# A minibinder on the helical face of a LuxR-type domain

The binder covers a mostly helical face of an HTH luxR-type domain-containing protein from Actinomycetes. Aromatic and small aliphatic side chains form the middle of this surface, while charged residues and exposed backbone line its rim. All structures and outcomes here are computed, and none rests on a binding measurement.

The target sequence, which may be one domain of the protein: MHEPAGPAAIPSLSDREIEVLLAWFAADSKTDTAKALYIAPCTVHTHITRVRAKYEAVGRPAQTKAALFARAIQDGLTSVDSW

The starting binder, 71 residues long: SALEASVARLRSAPGKELAKVIQEIYVALPWTDKEPHILLETYRQALLENYPDPAEGERRARAMADILYND

Structure prediction before any mutation:
């Protein structure tokens, strides 16, 4: 077997990482994300970087906003109907 | 080929079932796919072509484009 029998490789994202990620999908930029959440832009960047690293660590890289959105759908963090 | 089957399934889906169909495909997609977002462009096009309420289809397609193409 070269691949798992299902979505066994779901990374362990913190609640805050999920919150930042989903806010970014709703926003035009990381700067706007930071404004919506009342946090610094560098904090948004740090969280998204950690999310990317966690996906990389489980063999499911996601470098772009589009790729992360698809991963979030795959993993049940959101659905296409929410948007 | 799994990708080709998924594209065909989305293109043939009734507009009211598009969200359900793509969600089912994503639940089943191999976790090692390097371009998981490519099906979302097919979904966006299908929203424009087949969604029962054209104004809502256009809104949903625009929201999808904003996510896919605005970093």
């Amino acid at each position: 077997m070269h691949e798992p029998a299902g979505p066994a490789a779901i990374p362990s994202l913190s609640d805050r990482e999920i919150e930042v990620l989903l806010a970014w999908f709703a926003a035009d930029s990381k700067t706007d994300t930071a404004k919506a959440l009342y946090i610094a832009p560098c904090t948004v960047h740090t969280h998204i970087t950690r999310v990317r690293a966690k996906y990389e660590a489980v063999g499911r890289p996601a470098q772009t906003k589009a790729a992360l959105f698809a991963r979030a759908i795959q993993d049940g963090l959101t659905s296409v109907d929410s948007w | 080929s799994a990708l080709e089957a998924s594209v065909a399934r989305l293109r043939s889906a009734p507009g009211k079932e598009l969200a359900k169909v793509i969600q089912e495909i994503y639940v089943a997609l191999p976790w090692t796919d390097k371009e998981p977002h490519i099906l979302l462009e097919t979904y966006r096009q299908a929203l424009l072509e087949n969604y029962p309420d054209p104004a809502e289809g256009e809104r949903r397609a625009r929201a999808m484009a904003d996510i896919l193409y605005n970093d």

In the starting model, binder helix 2 lies along target I73, Q74, S79 and V80, and the loop after it reaches target R60 and R71. Helix 3 sets binder L40 against target F69, A70 and I73. Helix 4 places binder I67 among target F25, F69 and W83, and the binder's tail passes target K65.

Each round makes one or two changes to the parent, the best design so far. A variant becomes the parent only if it ranks better.

## Helix 4, the tail and the nonpolar middle

Round 1 combines D66→Q and I67→Y in helix 4, and predicted affinity is lower. Binder D66 only grazes target K65, whereas Q66 hydrogen-bonds to target D28. The tyrosine meets the same aromatics as the isoleucine, but binder L40 loses target A70 and I73, and binder L68 loses target A66. A larger ring may prop the surfaces apart, though the two changes are not separated here.

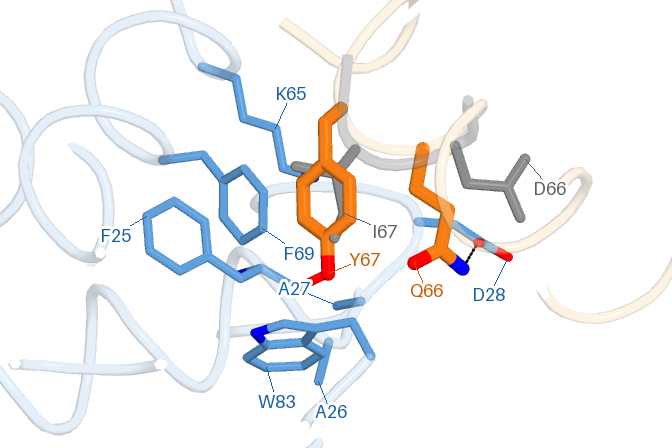
I67→Y and D66→Q near target F25, D28, K65, F69 and W83, with old side chains gray, new ones orange and target residues blue. Throughout, dashed lines are the polar contacts of just the one model drawn; the discussion ignores those that don't recur across predictions.

In round 2, R59→N in helix 4 leaves predicted binding unchanged. The arginine hydrogen-bonds to the backbone of target W83, while the shorter asparagine makes no lasting contact. Binder W31 picks up target G6. The lost bond appears to be worth little, perhaps because water can readily take its place.

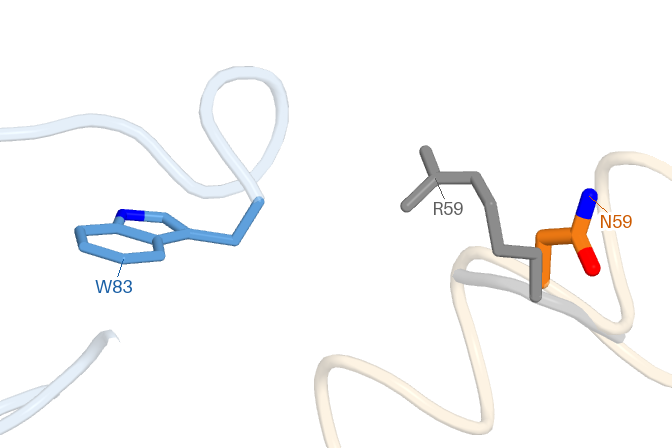
R59→N beside target W83.

Round 3 pairs Y26→Q in helix 2 with L40→E in helix 3, and the variant ranks far worse. In the parent, binder Y26 rests on target I73 and Q74, and binder L40 covers target F69, A70 and I73. The variant cannot be placed reliably, so its contacts are unknown. Burying a carboxylate against nonpolar side chains is a plausible cost, but losing the ring may also contribute.

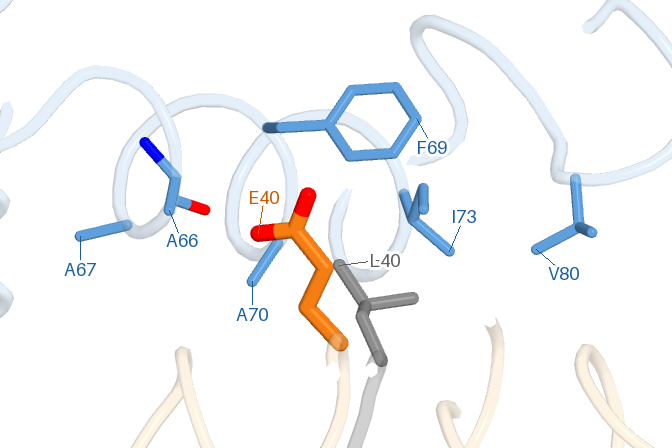
L40→E with target A66, A67, F69, A70, I73 and V80.

Y26→H and R59→G, made together in round 4, are predicted to weaken binding. The histidine keeps target I73 and trades target Q74 for A70, while the glycine gives up the bond to target W83. Binder L40 again leaves target A70 and I73, although new contacts form around target V80 and D81. Histidine may be too polar for this patch, and glycine may loosen helix 4; either could account for the result.

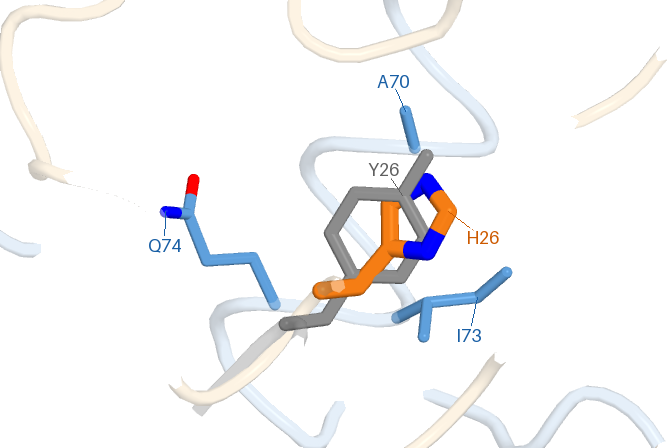
Y26→H next to target A70, I73 and Q74.

Round 5 makes I67→W alone, and predicted binding is reduced. The tryptophan retains target F25, F69 and W83, adds target K65 and hydrogen-bonds to the backbone of target F25. Helix 2 also gains contacts around target V80 and D81. However, binder L40 loses target A70 and I73, and binder W31 loses target R60. The bulky indole seems to gain local contact at the expense of the fit elsewhere.

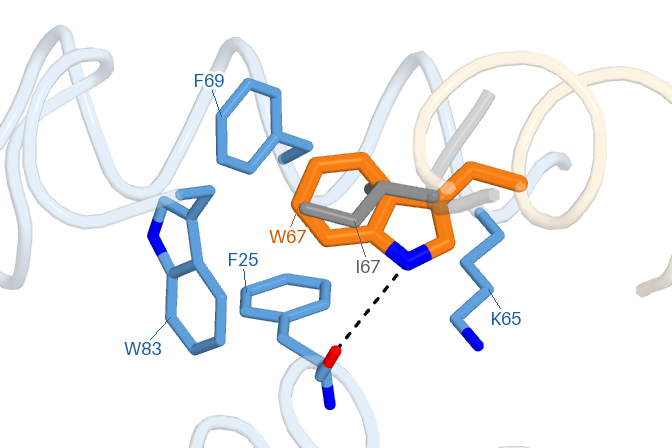
I67→W among target F25, K65, F69 and W83.

With D71→V at the binder's C terminus, round 6 ranks about level with the parent. The aspartate only brushes target W24 and K65, and the valine brushes W24 alone. The backbone hydrogen bond from binder N70 to target K65 disappears without evident cost, suggesting that the tip of the tail contributes little in this parent.

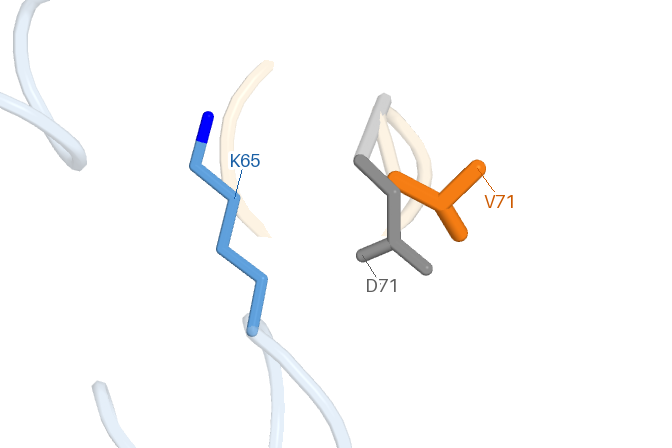
D71→V near target K65.

Round 7 brings P30→A in the loop after helix 2 together with I67→F, and predicted affinity is much lower. Binder P30 has no persistent target contact, whereas binder I67 sits in the aromatic cluster. The modelled complex is too uncertain to read. A rigid ring may fit poorly at position 67, or the loop may rely on proline for its shape, and this pair cannot distinguish the two.

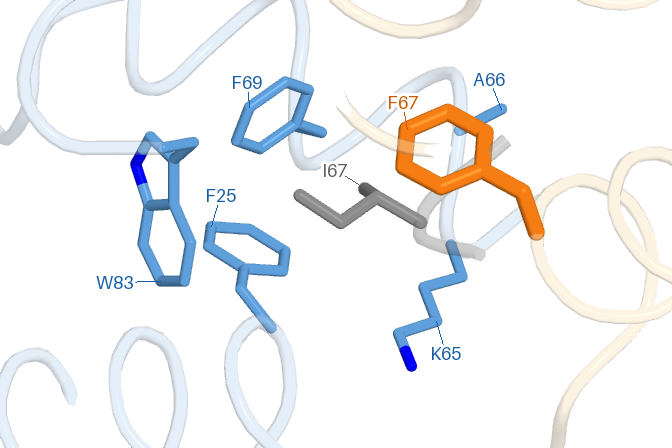
I67→F with target F25, K65, A66, F69 and W83.

In round 8, I67→E is expected to hurt binding severely. No dependable binding geometry emerges to replace the isoleucine's packing on target F25, F69 and W83. Here the loss belongs to a single change. The likely reason is that glutamate must shed water to enter an aromatic pocket that offers little to balance its charge. The starting design remains the parent.

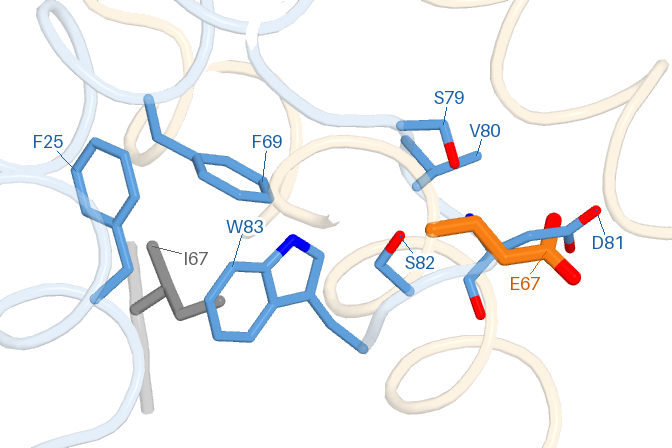
I67→E, with the variant laid onto the parent's pose, near target F25, F69 and W83.

## Helix 2, the following loop and the rim

Round 9 joins A19→V in helix 2 with W31→Y in the loop, and predicted binding is improved. Binder A19 hardly reaches target V80 and D81, while valine packs against both. The tyrosine keeps target R60, adds target A9 and uses its backbone to hydrogen-bond to target R71. Binder Q23 gains packing and a hydrogen bond at target V80, and binder Y26 shifts from target Q74 toward F69, although helix 3 gives up some contact. Better filling around target V80 is a reasonable explanation, but neither change is tested alone. Both carry forward.

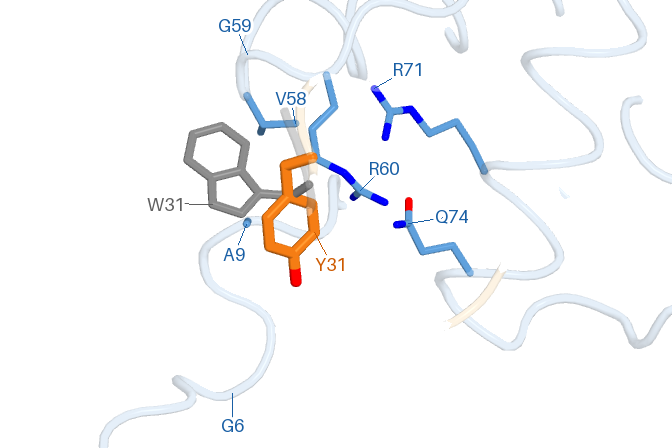
W31→Y among target G6, A9, R60, R71 and Q74.

Round 10 makes Y26→L on this new parent, and predicted affinity is higher. The tyrosine lies across target F69, A70 and I73. Leucine packs on I73 alone, and its backbone hydrogen-bonds to target Q74. Binder D33 now reaches target A62 and Q63, and binder L40 gains target A66, while binder Y31 loses its links to target A9 and R71. A compact nonpolar side chain may let the helix settle more closely without the polarity of the glutamine or histidine tried earlier. L26 joins the parent.

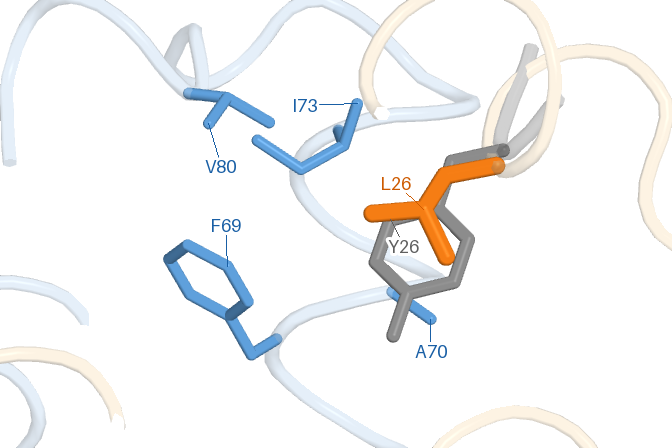
Y26→L beside target F69, A70, I73 and V80.

For I22→V with R59→V in round 11, predicted binding is essentially unchanged. Either side chain at binder position 22 rests on target V80, so the extra carbon of isoleucine seems dispensable. Binder R59 only skims target W83 in this parent, and valine has no stable contact. Binder D33 also loses target A62. Neither change is kept.

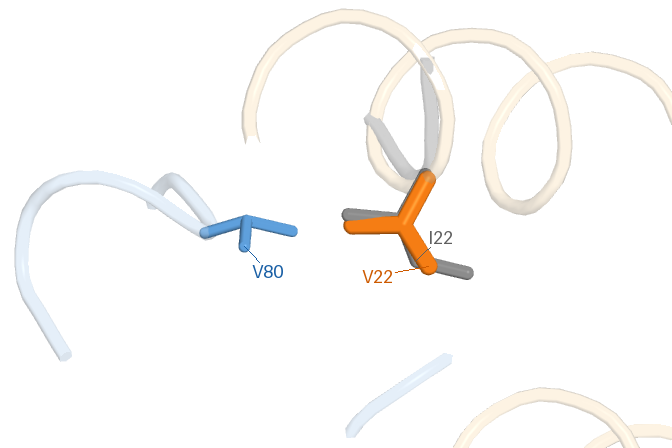
I22→V against target V80.

Round 12 introduces V27→E in helix 2 and D33→N in the loop, and the variant ranks about the same. Binder position 27 stays at the fringe of target I73 and Q74, where a charge can probably remain in water. The asparagine exchanges contacts with target A62 and Q63 for a bond from its own backbone to target R71. Binder Y31 regains target A9 and R71, and binder K34 meets target P61. The loop appears to have alternative arrangements of similar worth, and the parent stays.

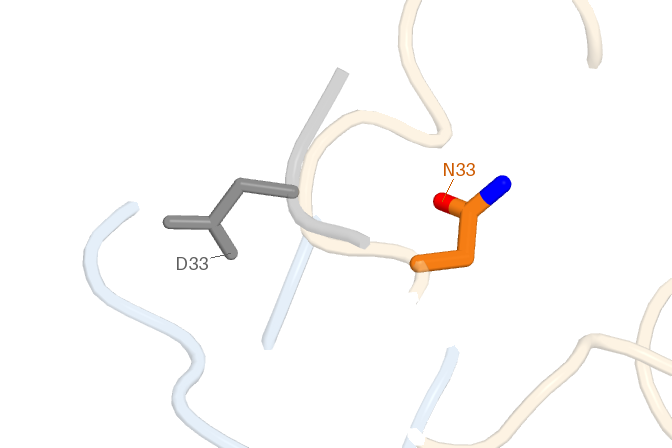
D33→N, with the old binder laid onto the new pose and no target residue close enough to be drawn.

V19→I, in round 13, has no clear effect on predicted affinity. Isoleucine covers target V80 and D81 just as valine does, and nothing shifts elsewhere. Valine, which is retained, apparently has enough reach already.

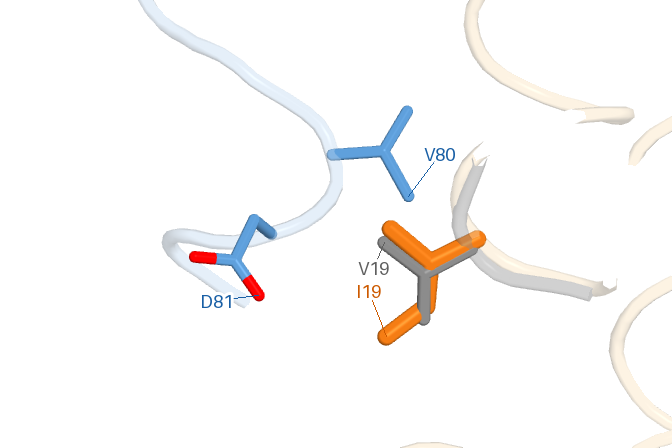
V19→I next to target V80 and D81.

Round 14 tries R59→Y, which is expected neither to help nor to hurt. The arginine's faint contact with target W83 goes, and the ring finds no steady partner. Binder Y31 recovers its backbone bond to target R71. Together with the asparagine and valine variants, this suggests that position 59 adds little to the interface. The parent keeps R59.

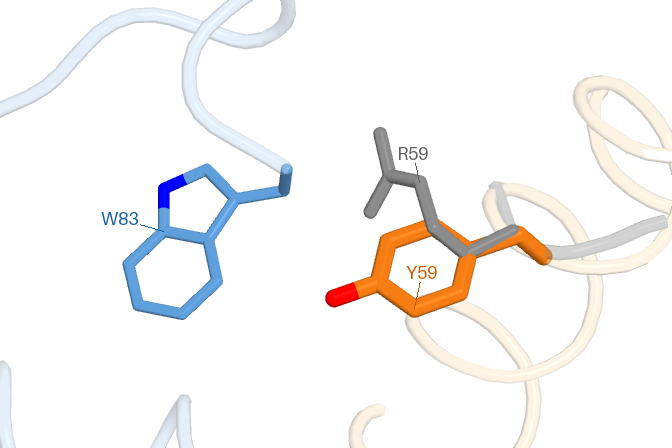
R59→Y beside target W83.

Round 15 makes L29→V in the loop, and predicted binding holds level. The backbone of binder L29 hydrogen-bonds to target Q74, whereas the valine only lightly touches that residue. The contacts do not explain why losing this bond costs so little. L29 stays.

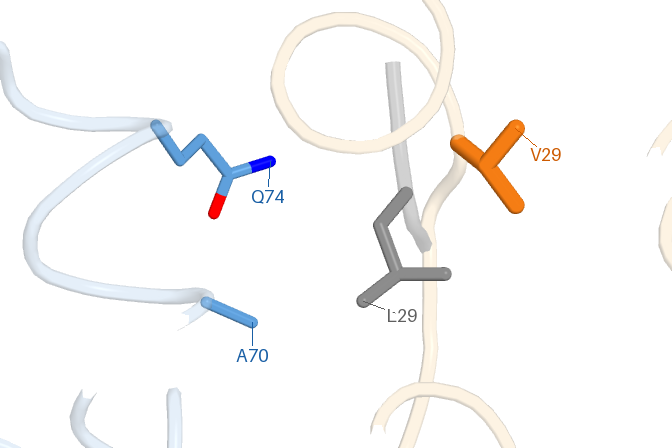
L29→V near target A70 and Q74.

## The end of helix 4

In round 16, D66→K is predicted to strengthen binding. In the parent, binder D66 lies close to target D28, putting two negative charges side by side. Lysine forms a salt bridge with target D28 and hydrogen-bonds to the backbone of target A26, while its own backbone bonds to target K65. Binder N70 also gains a bond to target D28, and binder M64 reaches target W83. Turning repulsion into attraction probably drives the gain. The glutamine of round 1 also reaches target D28, but it is uncharged and comes with I67→Y. K66 carries forward.

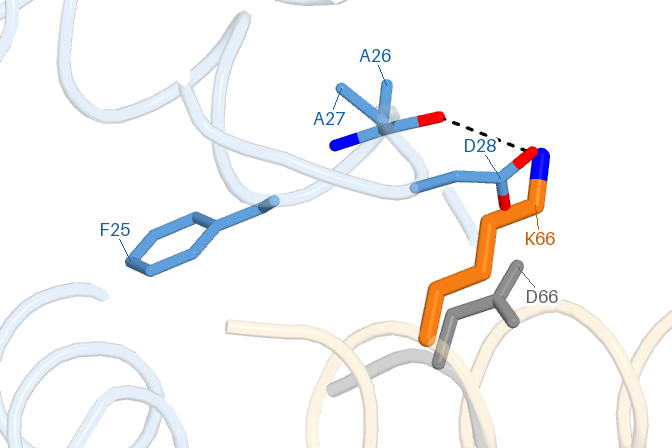
D66→K alongside target F25, A26, A27 and D28.

Round 17 changes the neighboring residue, I67→R, and ranks worse. The isoleucine sits against target F25, A66 and F69. Arginine lies on target F69 and W83 and hydrogen-bonds to the backbone of target F25. The binder's loop gains contacts, but binder V19 and Q23 lose their packing on target V80, and binder P36 leaves target A67. Arginine's long stem may partly stand in for a nonpolar side chain, yet its length and charge seem to disturb the wider fit. I67 is retained.

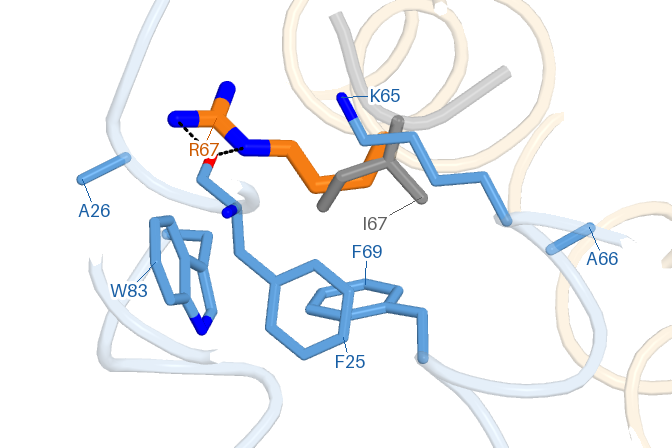
I67→R among target F25, A26, K65, A66, F69 and W83.

## Helix 2 and the loop's aromatic position

Round 18 combines I22→M with Y31→W, and predicted affinity is about the same. Methionine keeps the contact with target V80. Tryptophan preserves the backbone bond to target R71 but loses the packing on target R60, and other contacts shift in both directions. Since restoring W31 has no evident cost, V19 may be the more useful change of round 9, though the accompanying methionine leaves that uncertain. Neither change is adopted.

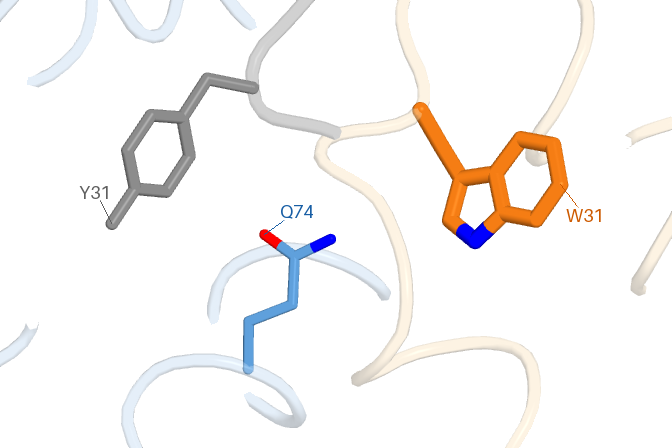
Y31→W near target Q74, with the old binder laid onto the new pose.

## What this surface asks of a binder

The best design overall is the variant from round 16, which carries A19→V, Y26→L, W31→Y and D66→K. It ranks far better than the start, and its interface is predicted with confidence.

Its sequence: SALEASVARLRSAPGKELVKVIQEILVALPYTDKEPHILLETYRQALLENYPDPAEGERRARAMAKILYND

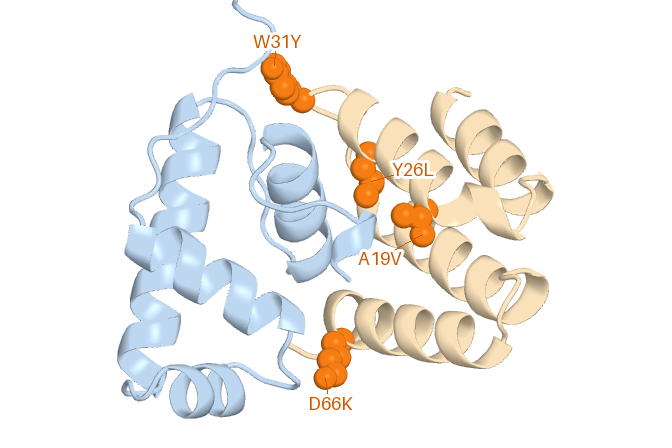
The whole final complex, with the target pale blue, the binder pale orange and side chains that differ from the start as orange spheres.

The predictions favor medium-sized aliphatic side chains across the middle of the site: binder I67 against target F25, A66 and F69, binder L40 against target A66 and F69, and binder L26 on target I73. The evidence is strongest at position 67, where tryptophan, arginine and glutamate each rank worse alone, as do the pairs containing tyrosine or phenylalanine. The case for L40 rests on its contacts and one paired change.

At the rim, the predictions favor a positive charge at binder position 66, facing target D28, and probably a branched nonpolar residue at position 19, facing target V80 and D81. Binder position 22 accepts several nonpolar side chains, and position 31 appears to accept tyrosine or tryptophan. Positions 27, 29, 33, 59 and 71 show some tolerance, although glycine at 59 occurs in a pair that ranks worse.

The models argue against bulk or charge in the aromatic pocket, an acid beside target D28 and, less certainly, polar residues at binder positions 26 and 40. A new local hydrogen bond can accompany weaker predicted binding, so each change is best judged by how the whole binder sits on the target.